Biochemist: The target is a glutathione peroxidase from Bacteroidota, with this sequence: MKRLTIIVMAFFMLSFQTGSKSIYDFTVKDINGQDFHFSSLKGKRFMIVNVASKCHYTPQYKDLEALYQKYKNTGFEIVAFPANNFLWQEPGSNEEIKEFCTSNFHVSFKMMSKISVKGKNQAPIYAWLTQSEQNGKMSSKVKWNFQKYLIDENGNLVAYFSPSTSPNAAAITHWIETGELKLK

The starting design is a minibinder of 69 residues: ELKAEIVDPEPLDDDFESLLAKLRDLKTGEIYKVRLTRADYEKLEGMNYEEMVRYLERKQKEQEAADNQ

Computed backbone of the complex, before any changes:
Amino acid sequence: MKRLTIIVMAFFMLSFQTGSKSIYDFTVKDINGQDFHFSSLKGKRFMIVNVASKCHYTPQYKDLEALYQKYKNTGFEIVAFPANNFLWQEPGSNEEIKEFCTSNFHVSFKMMSKISVKGKNQAPIYAWLTQSEQNGKMSSKVKWNFQKYLIDENGNLVAYFSPSTSPNAAAITHWIETGELKLK
Amino acid sequence: ELKAEIVDPEPLDDDFESLLAKLRDLKTGEIYKVRLTRADYEKLEGMNYEEMVRYLERKQKEQEAADNQ
Repeated sequence: MKRLTIIVMAFFMLSFQTGSKSIYDFTVKDINGQDFHFSSLKGKRFMIVNVASKCHYTPQYKDLEALYQKYKNTGFEIVAFPANNFLWQEPGSNEEIKEFCTSNFHVSFKMMSKISVKGKNQAPIYAWLTQSEQNGKMSSKVKWNFQKYLIDENGNLVAYFSPSTSPNAAAITHWIETGELKLK
Repeated sequence: ELKAEIVDPEPLDDDFESLLAKLRDLKTGEIYKVRLTRADYEKLEGMNYEEMVRYLERKQKEQEAADNQ
């Protein structure tokens, strides 16, 4: 009986449990508390953005909705995560956030349940977005509310844009249309 | 017990190395401004709301005292 073989099999099983994830392996809760599988976005270009209701950049919801309306028929999606990580600018419940977005901005793109986007309680999807060893492309820090991450139709992280960058920036709209990122 | 609330902070640069936090006095409605660096608001990350307000109140008083020198 080969005792070394048993030890090797145990190490293999542990390695499988800690292996890297595709973005399509994530499941999160949408703002209604239902499961949202990122695998449903296979073949689509999409933007992930962290949002807040009481931020200087909260008016960007209008630009996000306009961007979504312009490109939704191409398969483009926006996935927004409310987060209360930046000076208590998103303290509300998911129900209050949903009502705010609908009433003030008529948001029709995908809203998720509130998460943490940084710190020790950072949600796993934001760990993936911010750590190059997970996403295979780049490291970043979420600097404030309304930071944008672009994911291509193959699930690759392409770029991120600072909170101050408009969702309708030429680099973003060009990429949505062509799949090519041209940094101005 | 809190005498102020955090309102609508604003960035002072595009890299968020500094920002202007604001406190509203709950009794008077007056707005007090507090200048923060990245180091300041990184300290706030682990705090609850009451701790944040108290930190900002202390920081405001320190800045007010320095400004009056």

Where do they meet?

Structural biologist: Mostly on the target's loops. Binder Pro9, Leu19 and Leu44 gather around target Leu87, while binder Phe16 and Leu19 rest against target Trp144. Binder Tyr49 and Met52 cover target Trp88, and binder Pro11 lies against target His56 and Tyr57. Salt bridges join binder Asp15 to target Lys143 and binder Glu45 to target Lys118. All the structures and outcomes we discuss are computed predictions, plausible but untested by experiment.

Biochemist: What happens with F16M and Y49F together?

Structural biologist: That mutant scores below the starting design. Originally, the binder's loop residue Phe16 touches target Tyr57, Trp144 and Pro163, and Tyr49 in its second helix touches target Trp88. The mutant cannot be placed reliably on the target, so I can't describe new contacts or blame either substitution.

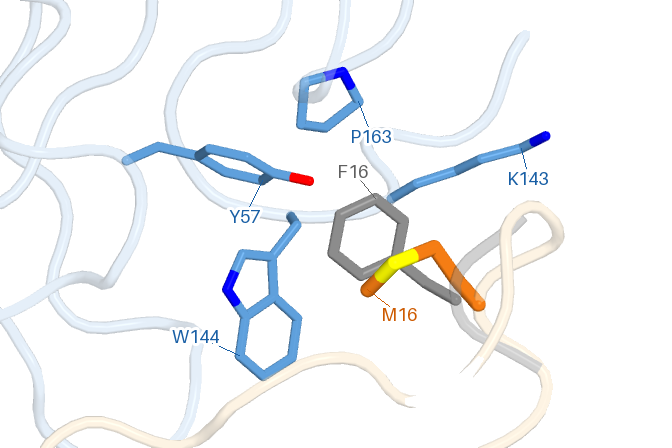
F16M, with the mutant laid onto the earlier pose near target Tyr57, Trp144 and Pro163; the old side chain is gray, the new one orange and target residues blue. Only one of the repeated predictions is pictured each time, with dashes for its possible hydrogen bonds; the text goes by what most predictions agree on, which may be fewer bonds.

Biochemist: And P9V, in the binder's first strand?

Structural biologist: It is predicted to strengthen binding greatly and becomes the running best. Proline touches target Leu87 and Gln89, whereas valine touches Leu87 and Trp144. Binder Asp8 also settles against target His56, hydrogen-bonding to its side chain and backbone. Valine suits strands and has the backbone NH that proline lacks, so it may help seat the strand while bridging two hydrophobic target residues.

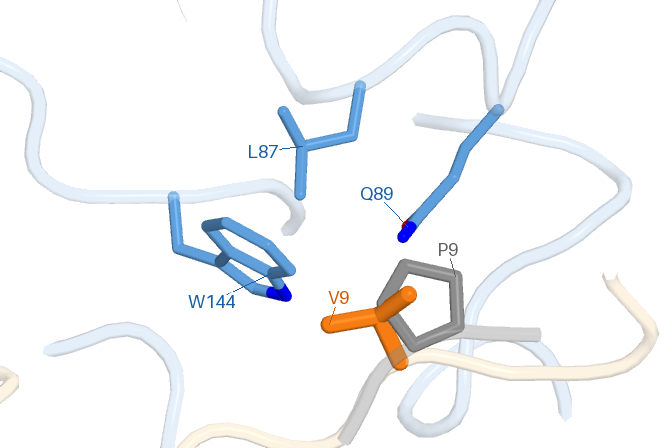
P9V beside target Leu87, Gln89 and Trp144.

Biochemist: With Val9 in place, what do E10G and M52I do?

Structural biologist: They are predicted to be harmful. Glu10, in the binder's first strand, hydrogen-bonds to target His56, while glycine only grazes His56 and Trp144. Binder Met52 reaches target Leu87 and Trp88, but isoleucine reaches just Leu87. New hydrogen bonds from the strand's backbone to target His56, Tyr57 and Gln89 apparently fail to offset the lost side-chain contacts.

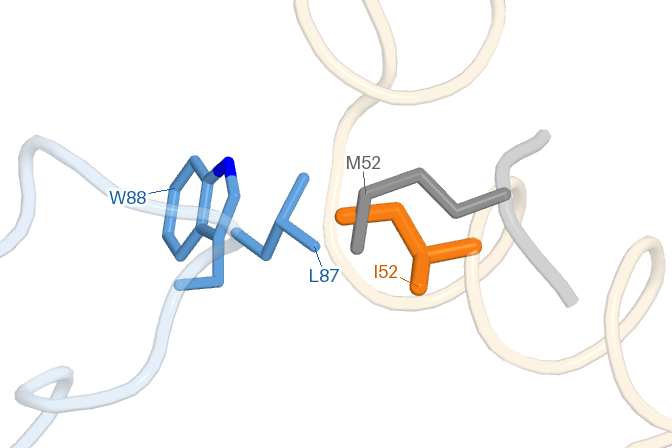
M52I next to target Leu87 and Trp88.

Biochemist: How about P11G with F16W?

Structural biologist: This mutant scores far below the running best. Binder Pro11 and Phe16 both lean on target Trp144, with Phe16 also touching target Lys143. After the substitutions, no dependable arrangement of the complex emerges. Glycine may loosen the strand, or tryptophan may crowd the site, but the effects can't be separated.

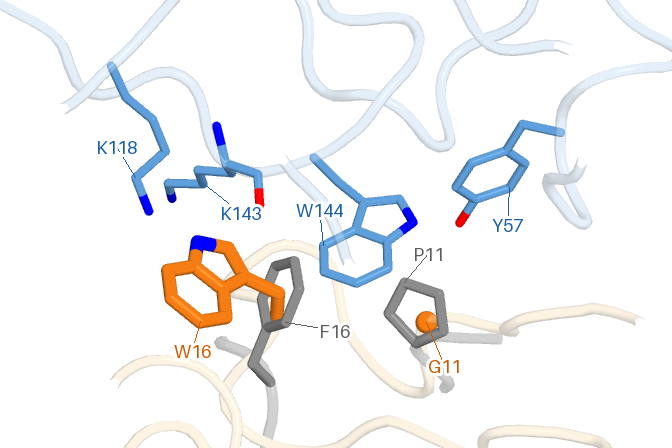
F16W and P11G with target Tyr57, Lys118, Lys143 and Trp144.

Biochemist: What does D8Y do alone?

Structural biologist: It is predicted to weaken binding. The tyrosine lies against target Cys55 and His56 but gives up the aspartate's hydrogen bonds to His56. That suggests this spot favors a small hydrogen-bond acceptor over added aromatic surface.

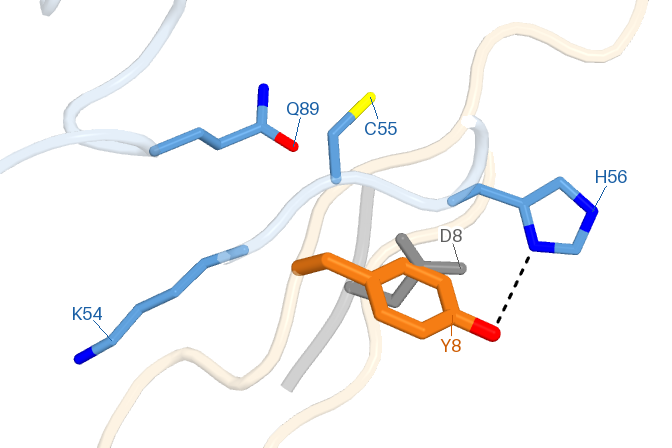
D8Y among target Lys54, Cys55, His56 and Gln89.

Biochemist: And D15G combined with M52L?

Structural biologist: The pair is predicted to destabilize the complex. In the running best, binder Asp15 only brushes target Lys143, and glycine makes no lasting contact. Binder Leu52, like isoleucine before it, keeps target Leu87 but loses Trp88. Either a floppier loop or the loss of methionine's reach could be responsible.

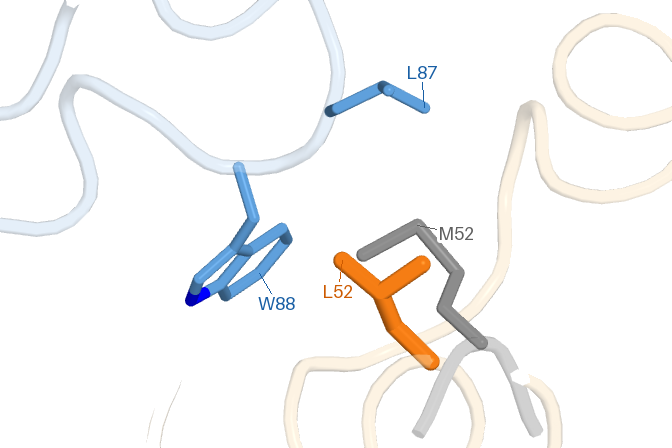
M52L alongside target Leu87 and Trp88.

Biochemist: What about D8N and P11L?

Structural biologist: Together they score below the running best. Binder Leu11 touches target Trp144, as proline does. Binder Asn8 sits against target Cys55 and His56 without the aspartate's hydrogen bonds. Since asparagine is about the same size, the negative charge may matter, although the leucine could also contribute.

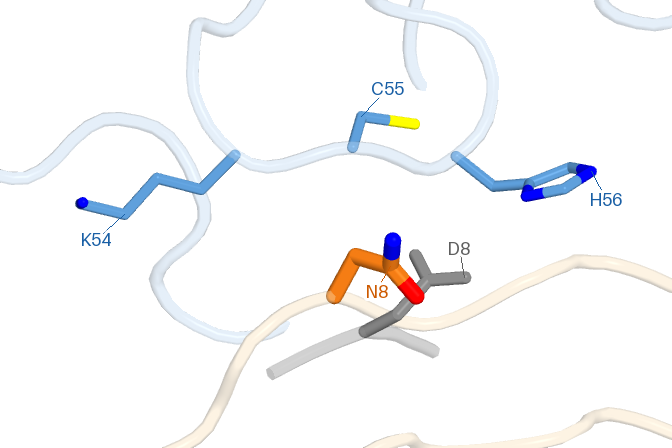
D8N near target Lys54, Cys55 and His56.

Biochemist: How does Y41L fare, in the binder's first helix?

Structural biologist: It is predicted to be harmless, scoring about level with the running best, which keeps its tyrosine. Both side chains contact target Leu87 and Trp144. Hydrophobic contact seems sufficient here, with little need for the ring or its hydroxyl.

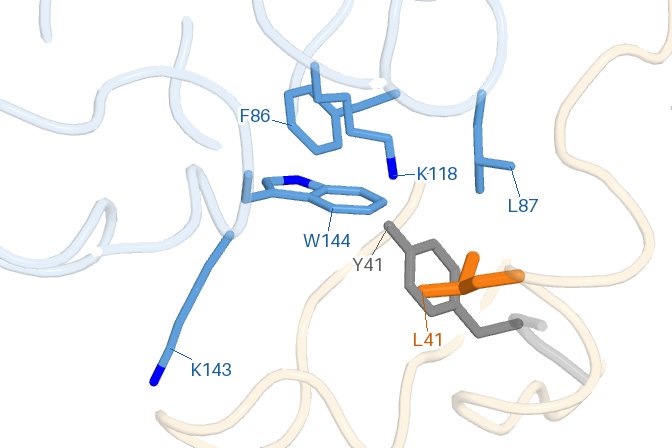
Y41L with target Phe86, Leu87, Lys118, Lys143 and Trp144.

Biochemist: And V9A with Y49N?

Structural biologist: That combination is predicted to weaken binding. Binder Ala9 retains target Trp144 but no longer reaches Leu87, and binder Asn49 loses the tyrosine's contact with target Trp88. Elsewhere, binder Asp14 loses a hydrogen bond to target Ser164, and binder Met52 leaves target Leu87. Binder Ile6 and Leu44 pick up contacts around target Leu87 and Trp88, but probably not enough to replace the hydrophobic surface removed.

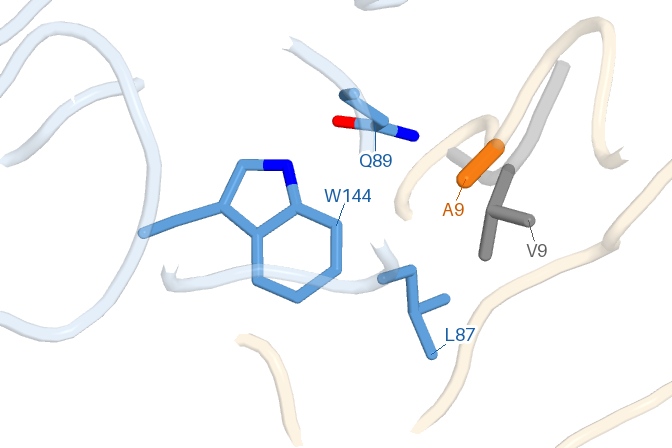
V9A beside target Leu87, Gln89 and Trp144.

Biochemist: What comes of E45D and Y49P?

Structural biologist: They are predicted to stabilize the complex, and both join Val9 in the running best. Asp45, in the binder's first helix, keeps the salt bridge to target Lys118, and binder Pro49 takes over the contact with target Trp88. Binder Asp8 loses its bond to the backbone of target His56, so the contacts don't explain the gain. A shorter acid and a rigid proline might give up less freedom on binding, but neither can be credited alone.

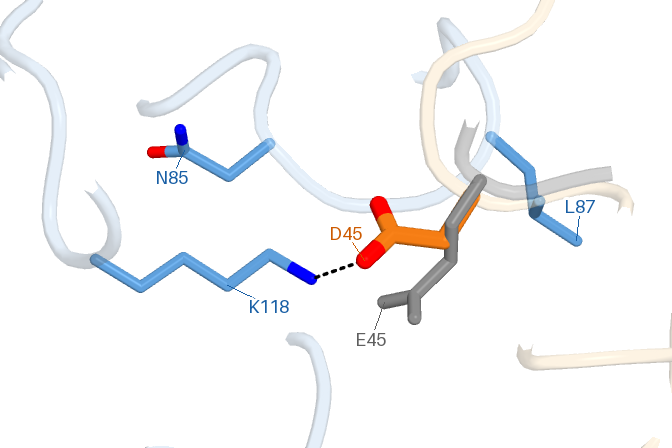
E45D near target Asn85, Leu87 and Lys118.

Biochemist: And D15E with F16V, in the binder's loop?

Structural biologist: This pair is predicted to be helpful and is carried into the running best. Glutamate preserves the salt bridge that binder Asp15 now makes with target Lys143, and valine touches target Trp144 as phenylalanine does. In addition, binder Leu19 comes against target Trp144, and binder Asp14 against target Ser162. Perhaps the compact valine lets its neighbors approach while the longer acid still reaches the lysine.

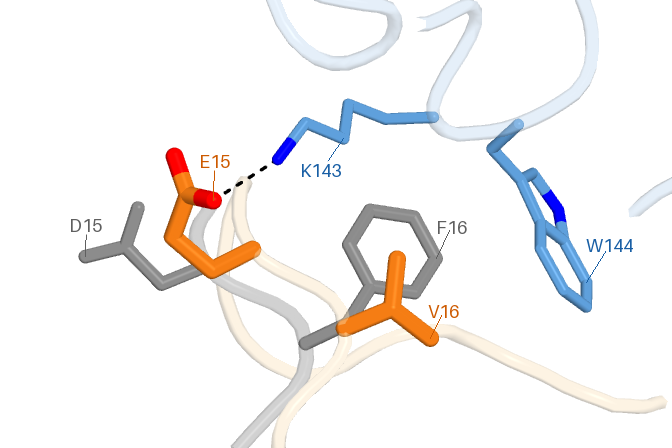
F16V and D15E next to target Lys143 and Trp144.

Biochemist: What does D45S do?

Structural biologist: It is predicted to weaken binding sharply. The salt bridge to target Lys118 disappears, and serine merely skims target Leu87. Binder Asp14 also loses its hydrogen bond to target Ser162. Both glutamate and aspartate pair with that lysine, so a negative charge appears important at binder position 45.

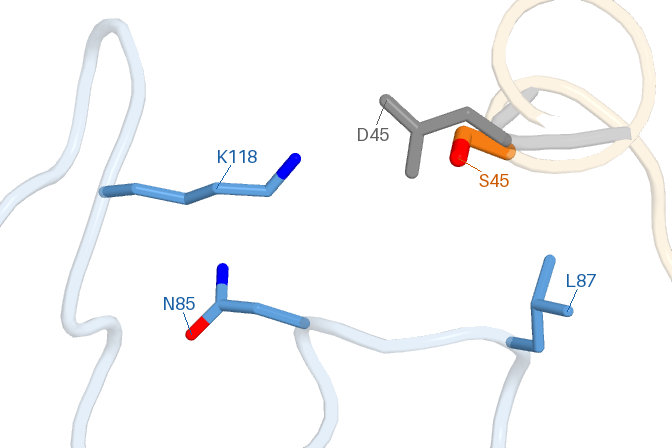
D45S with target Asn85, Leu87 and Lys118.

Biochemist: How about D8R plus L44K?

Structural biologist: The mutant scores far below the running best. Binder Asp8 hydrogen-bonds to target His56, and Leu44 in the binder's first helix lightly touches target Leu87, but neither replacement holds a contact. Binder Asp14 also parts from target Ser162, while new contacts form elsewhere, including a hydrogen bond from binder Arg38 to the backbone of target Lys143. Added positive charge may be a poor match for a site bordered by lysines.

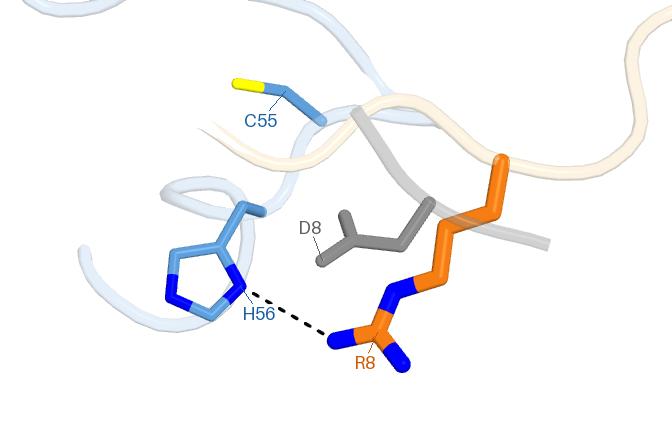
D8R alongside target Cys55 and His56.

Biochemist: And D8S with L19D?

Structural biologist: They are predicted to be very harmful. In the running best, binder Asp8 bonds to target His56, and Leu19 in the binder's second strand rests on target Trp144. The mutant's placement is too uncertain to read contacts from. Putting a charge into a hydrophobic patch is probably costly, though losing Asp8 may matter too.

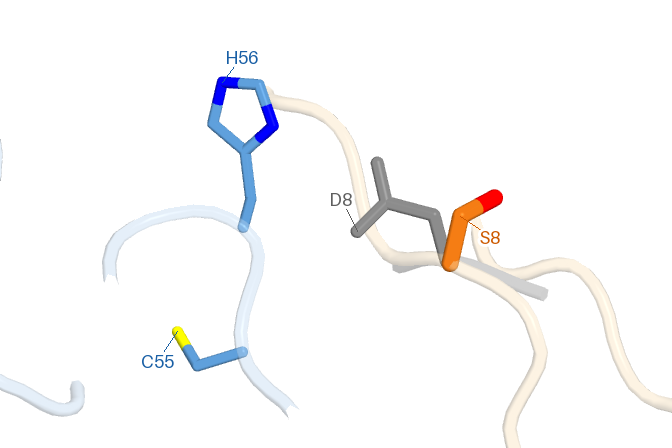
D8S near target Cys55 and His56.

Biochemist: What about L19V?

Structural biologist: It is predicted to destabilize the complex greatly. Valine still touches target Trp144, and binder Val9 gains contact with target Gln89, but binder Asp14 loses both its hydrogen bond and its packing with target Ser162. The shorter, beta-branched side chain may shift the neighboring loop, although the contacts don't fully explain so large an effect.

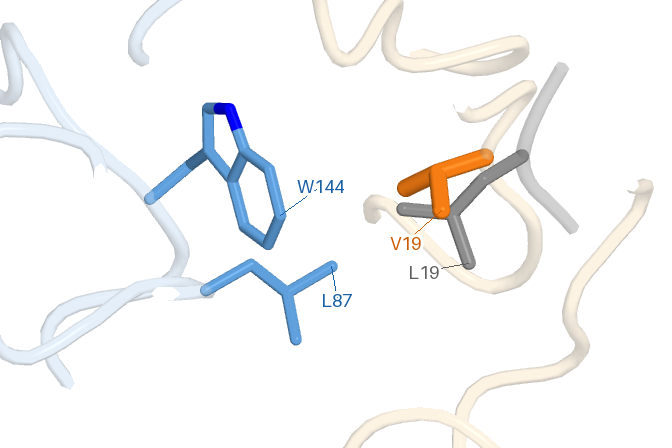
L19V beside target Leu87 and Trp144.

Biochemist: Which design comes out best overall?

Structural biologist: The one carrying P9V, D15E, F16V, E45D and Y49P. It scores far above the starting design, and its interface is predicted with confidence. Its sequence is: ELKAEIVDVEPLDDEVESLLAKLRDLKTGEIYKVRLTRADYEKLDGMNPEEMVRYLERKQKEQEAADNQ

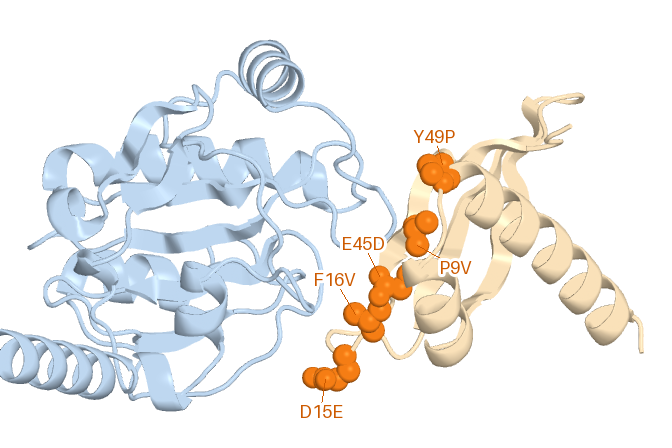
The whole final complex, with the target pale blue, the binder pale orange and side chains that differ from the start as orange spheres.

Biochemist: So what does this target want from a binder?

Structural biologist: The predictions favor a closely fitted hydrophobic surface over target Leu87 and Trp144. On the binder, valine at 9 and leucine at 19 have the clearest support, while position 41 accepts tyrosine or leucine. Binder Pro11, Val16 and Met52 complete that surface, and Pro49 covers target Trp88, though the evidence for these comes only from paired substitutions.

Around that center, the predictions favor acidic binder residues: Asp45 for target Lys118, Asp8 for target His56 and, less certainly, Glu15 for target Lys143. The hydrogen bonds from binder Asp14 to target Ser162 and Ser164 also look worth preserving, on indirect evidence.

They argue against removing the acids at binder positions 8 and 45, keeping proline at 9 or shortening Leu19. More tentatively, they disfavor glycine in the contacting strand and loop, tryptophan at 16, an acid at 19 and positive charge at 8 and 44.